Side-chain changes in a helical minibinder modelled against CbiX

The site on CbiX, a cobalamin biosynthesis protein from Actinomycetes, posed a problem of mixed chemistry: a 64-residue minibinder had to cover a largely helical surface where leucine, valine and alanine lay among charges of both signs. Every structure and outcome here was computed, and none was measured.

Target sequence: MKLVLAFHGTRDPRGGLVCDEIADLVRAELVRAREAVPVEVAYADVRQPDVRSVVDGPCIVVPVFLAAGYHVRVDIPEQIGARADVVLTSPLGLDAVPVVRERLREAGFRRGDALVLAAAGSSDARALASVRVAAELLGASAVGYVATATPRVADVVARVREEARGRGRRVVVASWLLAPGAFHGALARCGADLVSEPVGAHRLVVDVLLRKYYEARALLLQTA

Starting binder: MDFEEEFDEFIEYIKIIIKILIKALKSGDPESIAVTEVAIEEIGEAIRSVLVYYLFEYIKEKKQ

In silico complex, binder last:
Amino acid sequence: MKLVLAFHGTRDPRGGLVCDEIADLVRAELVRAREAVPVEVAYADVRQPDVRSVVDGPCIVVPVFLAAGYHVRVDIPEQIGARADVVLTSPLGLDAVPVVRERLREAGFRRGDALVLAAAGSSDARALASVRVAAELLGASAVGYVATATPRVADVVARVREEARGRGRRVVVASWLLAPGAFHGALARCGADLVSEPVGAHRLVVDVLLRKYYEARALLLQTA
Amino acid sequence: MDFEEEFDEFIEYIKIIIKILIKALKSGDPESIAVTEVAIEEIGEAIRSVLVYYLFEYIKEKKQ
């Protein structure tokens, strides 16, 4: 059964490269497992091909999003329509937390550092709530946003640094972003001592996406 | 497939999510409603994922 990986559209070429890298790693794992599964990349908005254009028969759509925001809850379902032969899984979502934990370790995060989780920002309440839950799972003391939502990352870092100064703690920012780009680039100017790399085409991402695919496929085979 | 270790990790994860849920419920502010919804959905997702995994393994063994 065809696997469709659905991403947020981006105009930044680095974002498109990450999407393609994730898809290539997923294809490589399916080949290693001797699975003849076509894998397609689609976008929820902005960029082609869109989800509507790749959903042309039985398939499983896995959203590669860090939250079940507007695109996951509205745009993708609308593009699928009432097709009974298409299954939409839950997004990557909070299963990205272990990846971010690994990116923090790679950046040199240590026990005792003050941790801030940084996300793009959104007007969608569920997207913002997902970031707050991710922050709790990571043990972050605060959340800051690059755009749209408040508080802004730089203001949060300044406040946390003031609180940490009496204890000699570094302030570390975890990037809650899928790919490099303008939003992640803005974190370099937020005033933190360390900033983790974005989620990217991490092996743990691939593992989560394949698990969601196999879980959905298993449920479909039981109904046949 | 160390079932005992996998189960302990799952229970620990659920405990953390339930603590987040309880904290959000005690807050009672409007922003906490969305946090409550996300936490409830995450608990459901985690339970469903474990159940689907073991049902699939069981069925594979019976059909072989």
């Amino acid at each position: 059964m065809k696997l469709v990986l659905a991403f947020h559209g981006t105009r930044d070429p680095r974002g498109g490269l990450v999407c393609d890298e994730i898809a290539d790693l997923v294809r490589a794992e399916l080949v290693r497992a001797r699975e003849a599964v076509p894998v397609e990349v689609a976008y929820a908005d902005v960029r082609q091909p869109d989800v509507r254009s790749v959903v042309d028969g039985p398939c499983i759509v896995v959203p590669v999003f860090l939250a079940a925001g507007y695109h996951v809850r509205v745009d993708i379902p609308e593009q699928i329509g009432a097709r009974a032969d298409v299954v939409l899984t839950s997004p990557l979502g909070l299963d990205a937390v272990p990846v971010v934990r690994e990116r923090l370790r790679e950046a040199g995060f240590r026990r005792g550092d003050a941790l801030v989780l940084a996300a793009a920002g959104s007007s969608d309440a569920r997207a913002l709530a997902s970031v707050r839950v991710a922050a709790e799972l990571l043990g972050a003391s605060a959340v800051g946003y690059v755009a749209t939502a408040t508080p802004r990352v730089a203001d949060v870092v300044a406040r946390v640094r003031e609180e940490a100064r009496g204890r000699g703690r570094r302030v570390v920012v975890a990037s809650w972003l899928l790919a490099p780009g303008a939003f992640h680039g803005a974190l370099a100017r937020c005033g933190a001592d360390l900033v983790s790399e974005p989620v990217g085409a991490h092996r743990l991402v691939v593992d989560v996406l394949l698990r969601k695919y196999y879980e959905a496929r298993a449920l479909l085979l039981q109904t046949a | 497939m160390d079932f005992e270790e996998e189960f302990d990790e799952f229970i620990e994860y659920i405990k953390i999510i339930i603590k987040i849920l309880i904290k959000a419920l005690k807050s009672g502010d409007p922003e906490s409603i969305a946090v409550t919804e996300v936490a409830i959905e995450e608990i459901g997702e985690a339970i469903r994922s474990v159940l689907v995994y073991y049902l699939f393994e069981y069925i594979k063994e019976k059909k072989q």

Binder helix 1 lay against target V133, E136 and L137, with a salt bridge from K23 to E136. Helix 2 ran from target A125 and R126, past L94 and D95, to E215 and Q222. Throughout, positions up to 64 are the binder's and higher ones the target's. Each design was compared with the parent sequence, the best found up to that point.

With I20->K + E31->D + E42->D, the complex was predicted to form far less readily. No reliable pose emerged. Lysine put a charge where I20 had packed on target V133 and E136, a plausible cost, although the shortened acids may also have contributed.

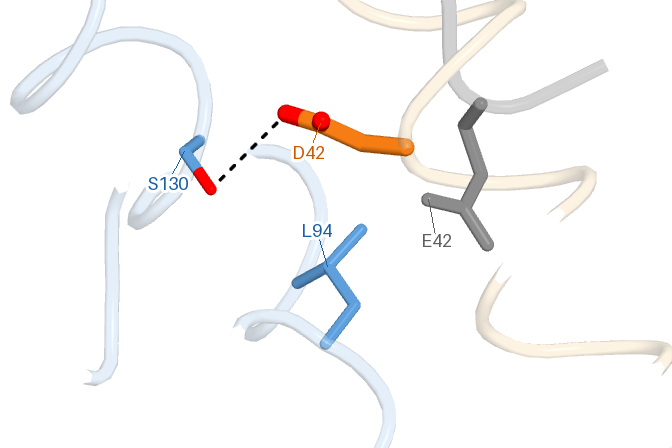
E42->D near target L94 and S130, with the old side chain gray, the new one orange and target residues blue. Throughout, dashed lines are the polar contacts of just the one model drawn; the discussion ignores those that don't recur across predictions.

The computed verdict on I20->H + V35->W + E42->F was strongly detrimental. H20 lost target V133, while W35 left A129 and reached V133 and E136. F42 added packing on D95 and L137, but the K23 salt bridge disappeared. The rings may have crowded a surface better suited to aliphatic side chains.

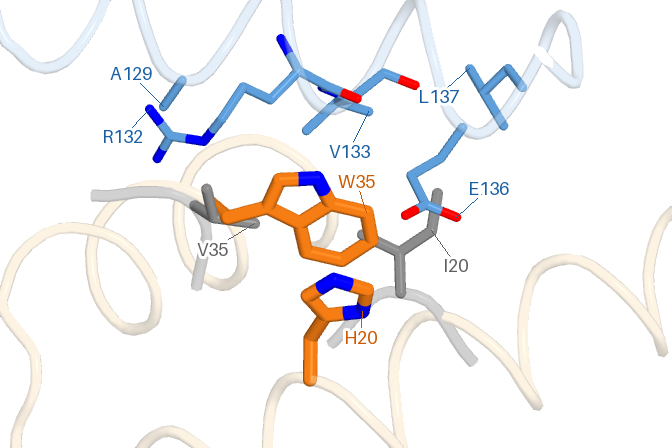
V35->W and I20->H with target A129, R132, V133, E136 and L137.

With I16->Q + E42->Q installed, the design was predicted to be a superior binder, and it became the parent sequence. E42 had sat close to the like charge of target D95; Q42 hydrogen-bonded to that aspartate and still packed on L94. Q16 kept the contact with L137, although I17 slipped away from it. Relief of repulsion was the likeliest explanation, but neither change was tested alone.

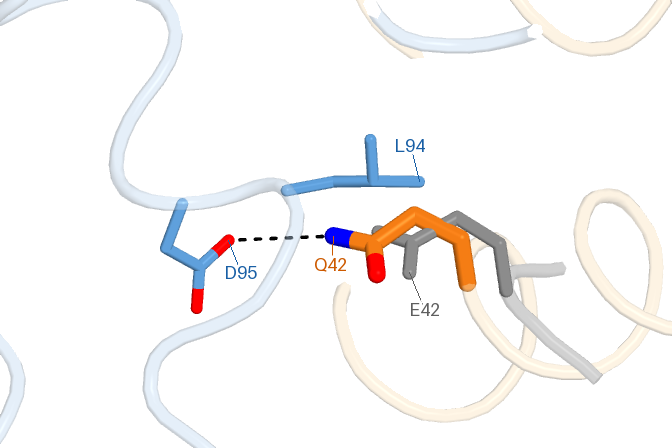
E42->Q beside target L94 and D95.

In silico, V38->E + E41->K + R48->H sharply lowered affinity. The model found no dependable placement. V38 had packed on target R126, A129 and V133, where a carboxylate would probably be poorly solvated, and K41 turned a salt-bridge partner of R126 into a like charge. R48 had only grazed E215.

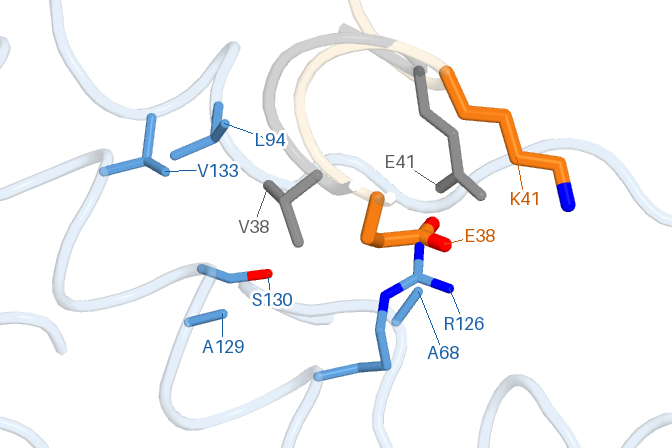
V38->E and E41->K, overlaid on the parent pose, near target R126, A129 and V133.

After E31->V + V38->A + E41->K, the complex was expected to form much less readily. The pose was again uncertain. The acids that had paired with target R132 and R126 were both gone, and alanine may have left the space of V38 underfilled.

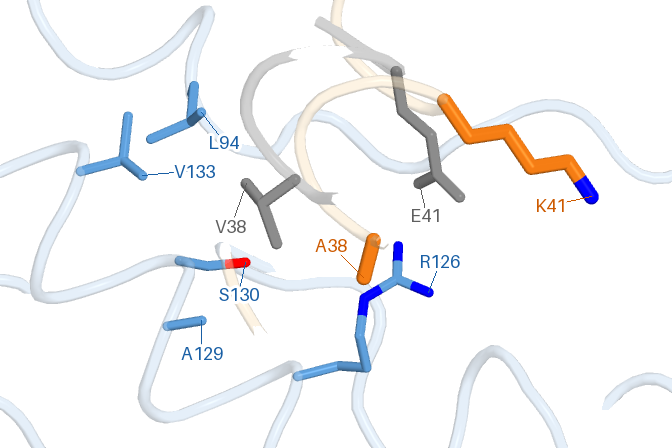
V38->A and E41->K, overlaid on the parent pose, near target R126, A129 and V133.

The Y13->L + E45->M variant was predicted to be highly detrimental. Leucine did not maintain the packing of Y13 on target L137. Methionine only brushed S90, giving up the hydrogen bond E45 had made there and its salt bridge to K212. Either loss could have mattered.

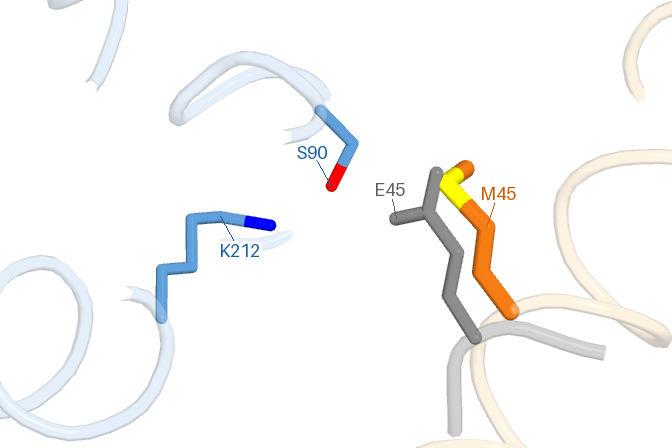
E45->M beside target S90 and K212.

Carrying V35->Y + S49->Y, the design was modelled as a far inferior binder. Y35 hydrogen-bonded to target R132 and reached V133 but, like tryptophan earlier, left A129. Y49 packed on R211 in place of serine's hydrogen bond to E215. The new contacts apparently did not compensate for the fit of the smaller residues.

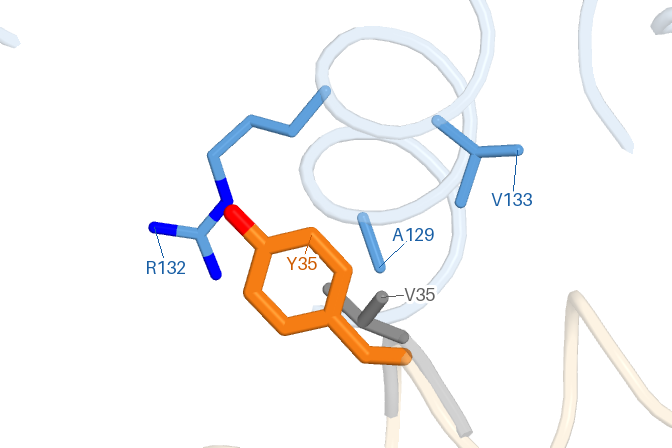
V35->Y with target A129, R132 and V133.

Computed affinity fell steeply with Y13->D + A34->E + E41->S. D13 lost target L137, S41 gave up the salt bridge to R126, and E34 still packed on A125. This second setback on replacing Y13 suggested that its ring was useful, though other changes accompanied it both times.

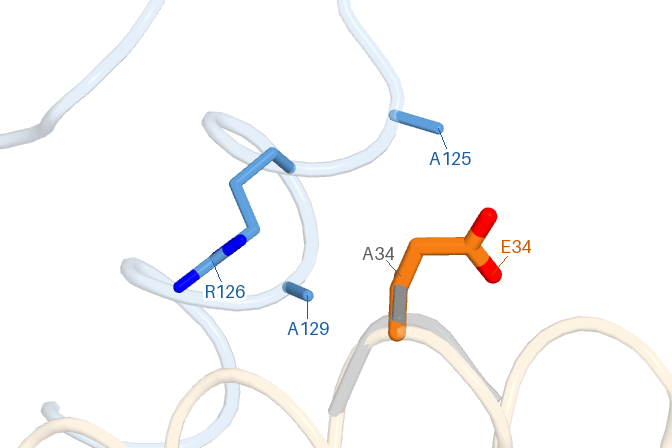
A34->E near target A125, R126 and A129.

With V38->Y + S49->N, the complex was predicted to form less readily. Y38 kept target A129 and V133 and traded R126 for L94 and S130, while N49 lost the hydrogen bond to E215. The Y13 contact with L137 and the Q42 bond to D95 also vanished, perhaps displaced by the added bulk, although I17 and V52 gained packing.

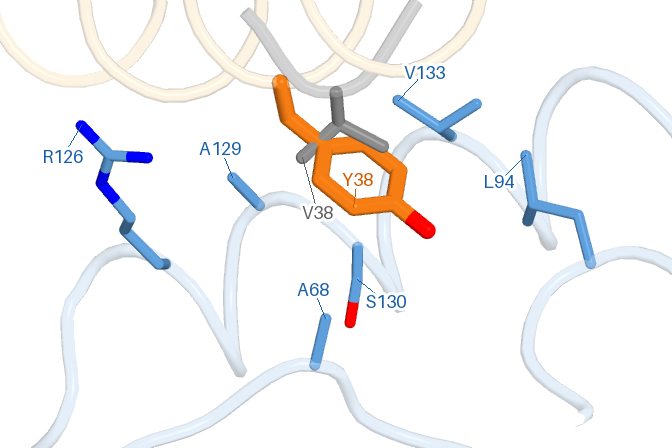
V38->Y among target L94, R126, A129, S130 and V133.

The modelled effect of I17->W + V38->E was severely detrimental. No credible pose remained. Glutamate again faced the nonpolar patch at target A129 and V133, this time with E41 intact, but tryptophan at a position that had only skimmed L137 could have shared the blame.

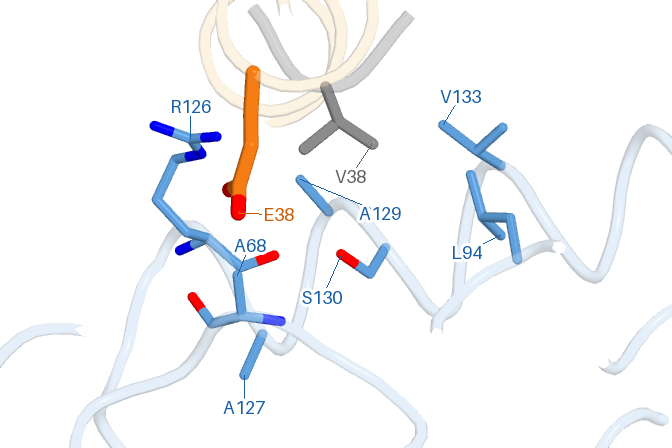
V38->E, overlaid on the parent pose, near target R126, A129 and V133.

Given I20->W + S49->H, the design was expected to be a much poorer binder. It could not be placed with confidence. I20 had nestled against target V133, E136 and L137, and S49 had bonded to E215; rings may have been too large for either site.

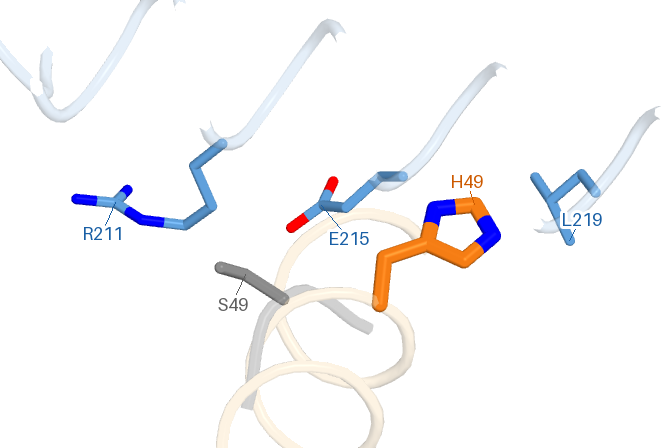
S49->H, overlaid on the parent pose, near target R211, E215 and L219.

In silico, E41->L + L55->A left affinity essentially unaltered, and the parent was retained. L41 gave up the salt bridge to target R126, and A55 lost a marginal contact with Q222. The bridge therefore looked dispensable, perhaps because E37 also paired with R126. In hindsight, its loss alone was unlikely to explain the E41->S result.

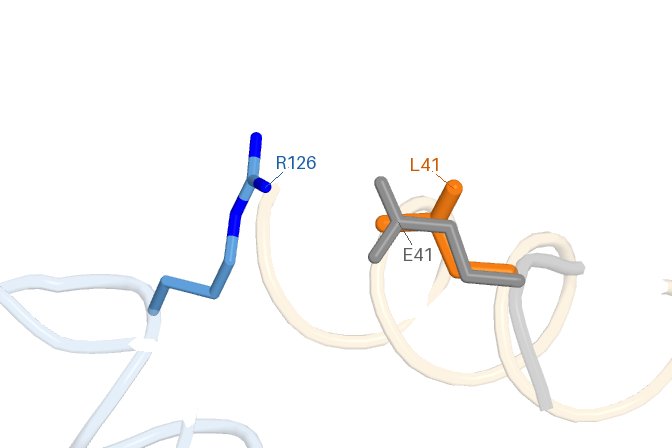
E41->L beside target R126.

Following Q16->N + K23->R + V38->A, the complex was predicted to form far less readily. The model settled on no clear pose. Reduced packing from A38 was again a suspect, but the contacts of Q16 with target L137 and of K23 with E136 were also at stake.

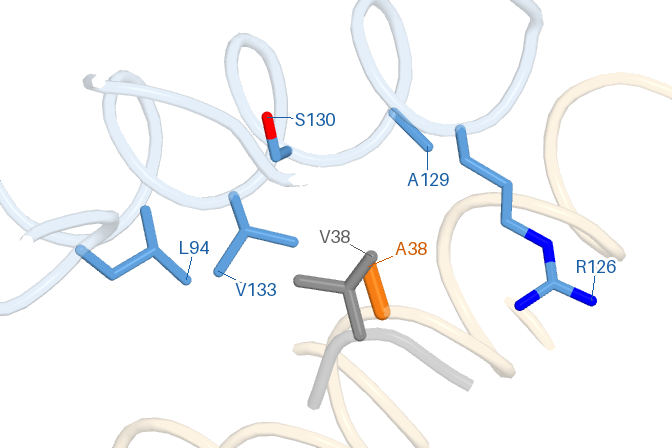
V38->A, overlaid on the parent pose, near target R126, A129 and V133.

The computed verdict on E37->D + E45->Q was inconsequential, and the parent stood. D37 fell short of a salt bridge with target R126, and Q45 rested on S90 without the hydrogen bond or the K212 bridge. These polar links seemed expendable, which pointed toward Y13 in the earlier Y13->L + E45->M result.

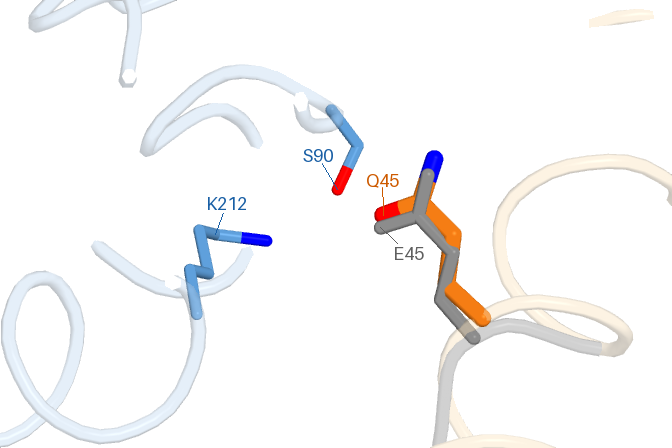
E45->Q beside target S90 and K212.

With I20->L + E31->A in place, the design was predicted to be an inferior binder. L20 kept target V133 and E136 but lost L137, and A31 could not pair with R132. V38 also lost R126, while Q16 gained a hydrogen bond to the E136 backbone. Even an isomer of isoleucine appeared to fit less fully.

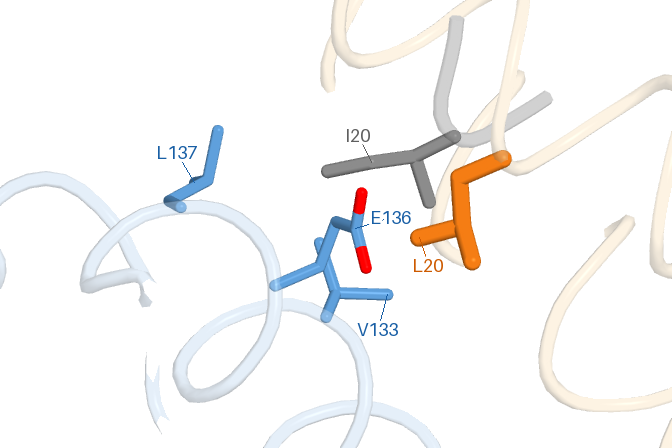
I20->L against target V133, E136 and L137.

Computed affinity rose with S27->E + E31->P + Y53->R, which became the parent sequence. Y53 had made no stable contact, whereas R53 formed a salt bridge with target E215 despite the nearby positive R211, and V52 gained packing on L219. Position 27 stayed clear of the target, and P31 gave up the bridge to R132, suggesting that it was not essential. R53 was a plausible source of the gain but was not isolated.

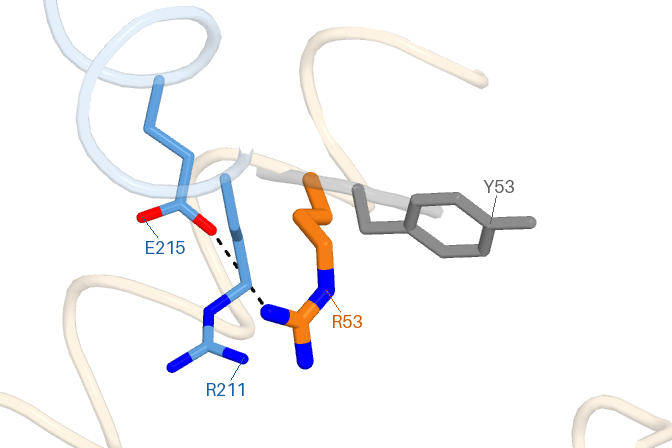
Y53->R near target R211 and E215.

After I17->L + Y54->F + L55->R, the complex was expected to form much less readily. The pose shifted: A34 left target A125 and V35 left A129 and R132, while D29 and S32 engaged R132 and P31 met A125. L17 still packed on L137, and positions 54 and 55 made no lasting contact before or after, so local contacts did not explain the shift.

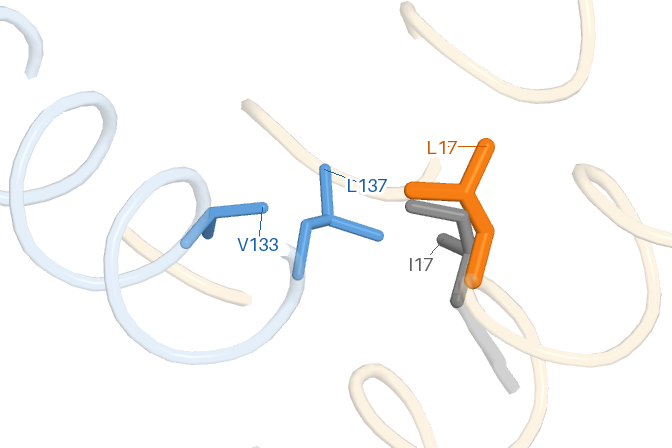
I17->L near target V133 and L137.

The I20->P + E45->P variant was predicted to be strongly detrimental. No trustworthy pose was obtained. Besides removing the packing of I20 and the links from E45 to target S90 and K212, it placed a proline within each contacting helix, probably disrupting backbone hydrogen bonds.

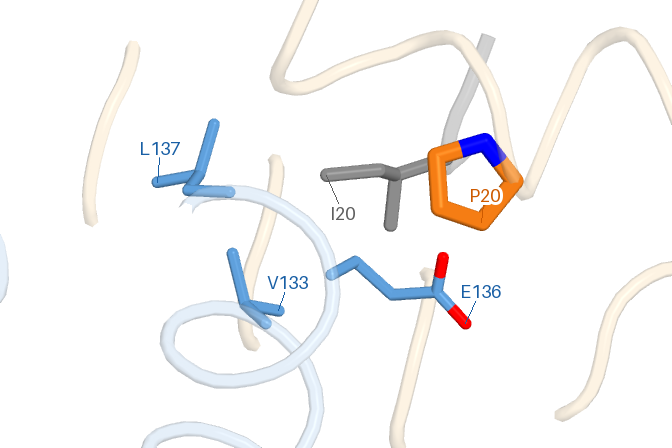
I20->P, overlaid on the parent pose, near target V133, E136 and L137.

The best design carried I16->Q + S27->E + E31->P + E42->Q + Y53->R. It had a confidently modelled interface and was predicted to bind far better than the start.

Final binder: MDFEEEFDEFIEYIKQIIKILIKALKEGDPPSIAVTEVAIEQIGEAIRSVLVRYLFEYIKEKKQ

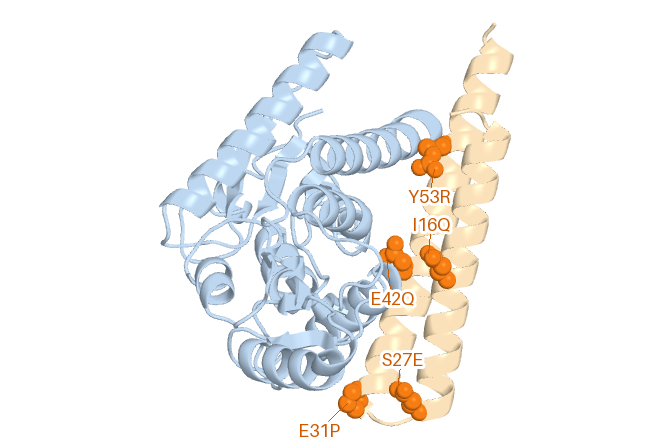
The whole final complex, with the target pale blue, the binder pale orange and side chains that differ from the start as orange spheres.

Overall, the predictions favored compact, branched nonpolar residues at the center: I20 on target V133, E136 and L137, V35 on A129 and R132, and V38 on R126, A129 and V133, with aromatic Y13 on L137. Every design replacing one of these fared worse, though always with accompanying changes. Around this core they favored neutral Q42 on L94 near acidic D95 (its hydrogen bond was absent from the final model), K23 opposite E136, and small polar S49 with positive R53 at E215. V52 and F56 added packing on L219 and A218 but were never varied. The salt bridges from positions 31, 37, 41 and 45 appeared negotiable. The predictions argued against charge or bulk in the core, alanine at 38, larger residues at 49, lysine facing R126, and proline in the middle of either contacting helix.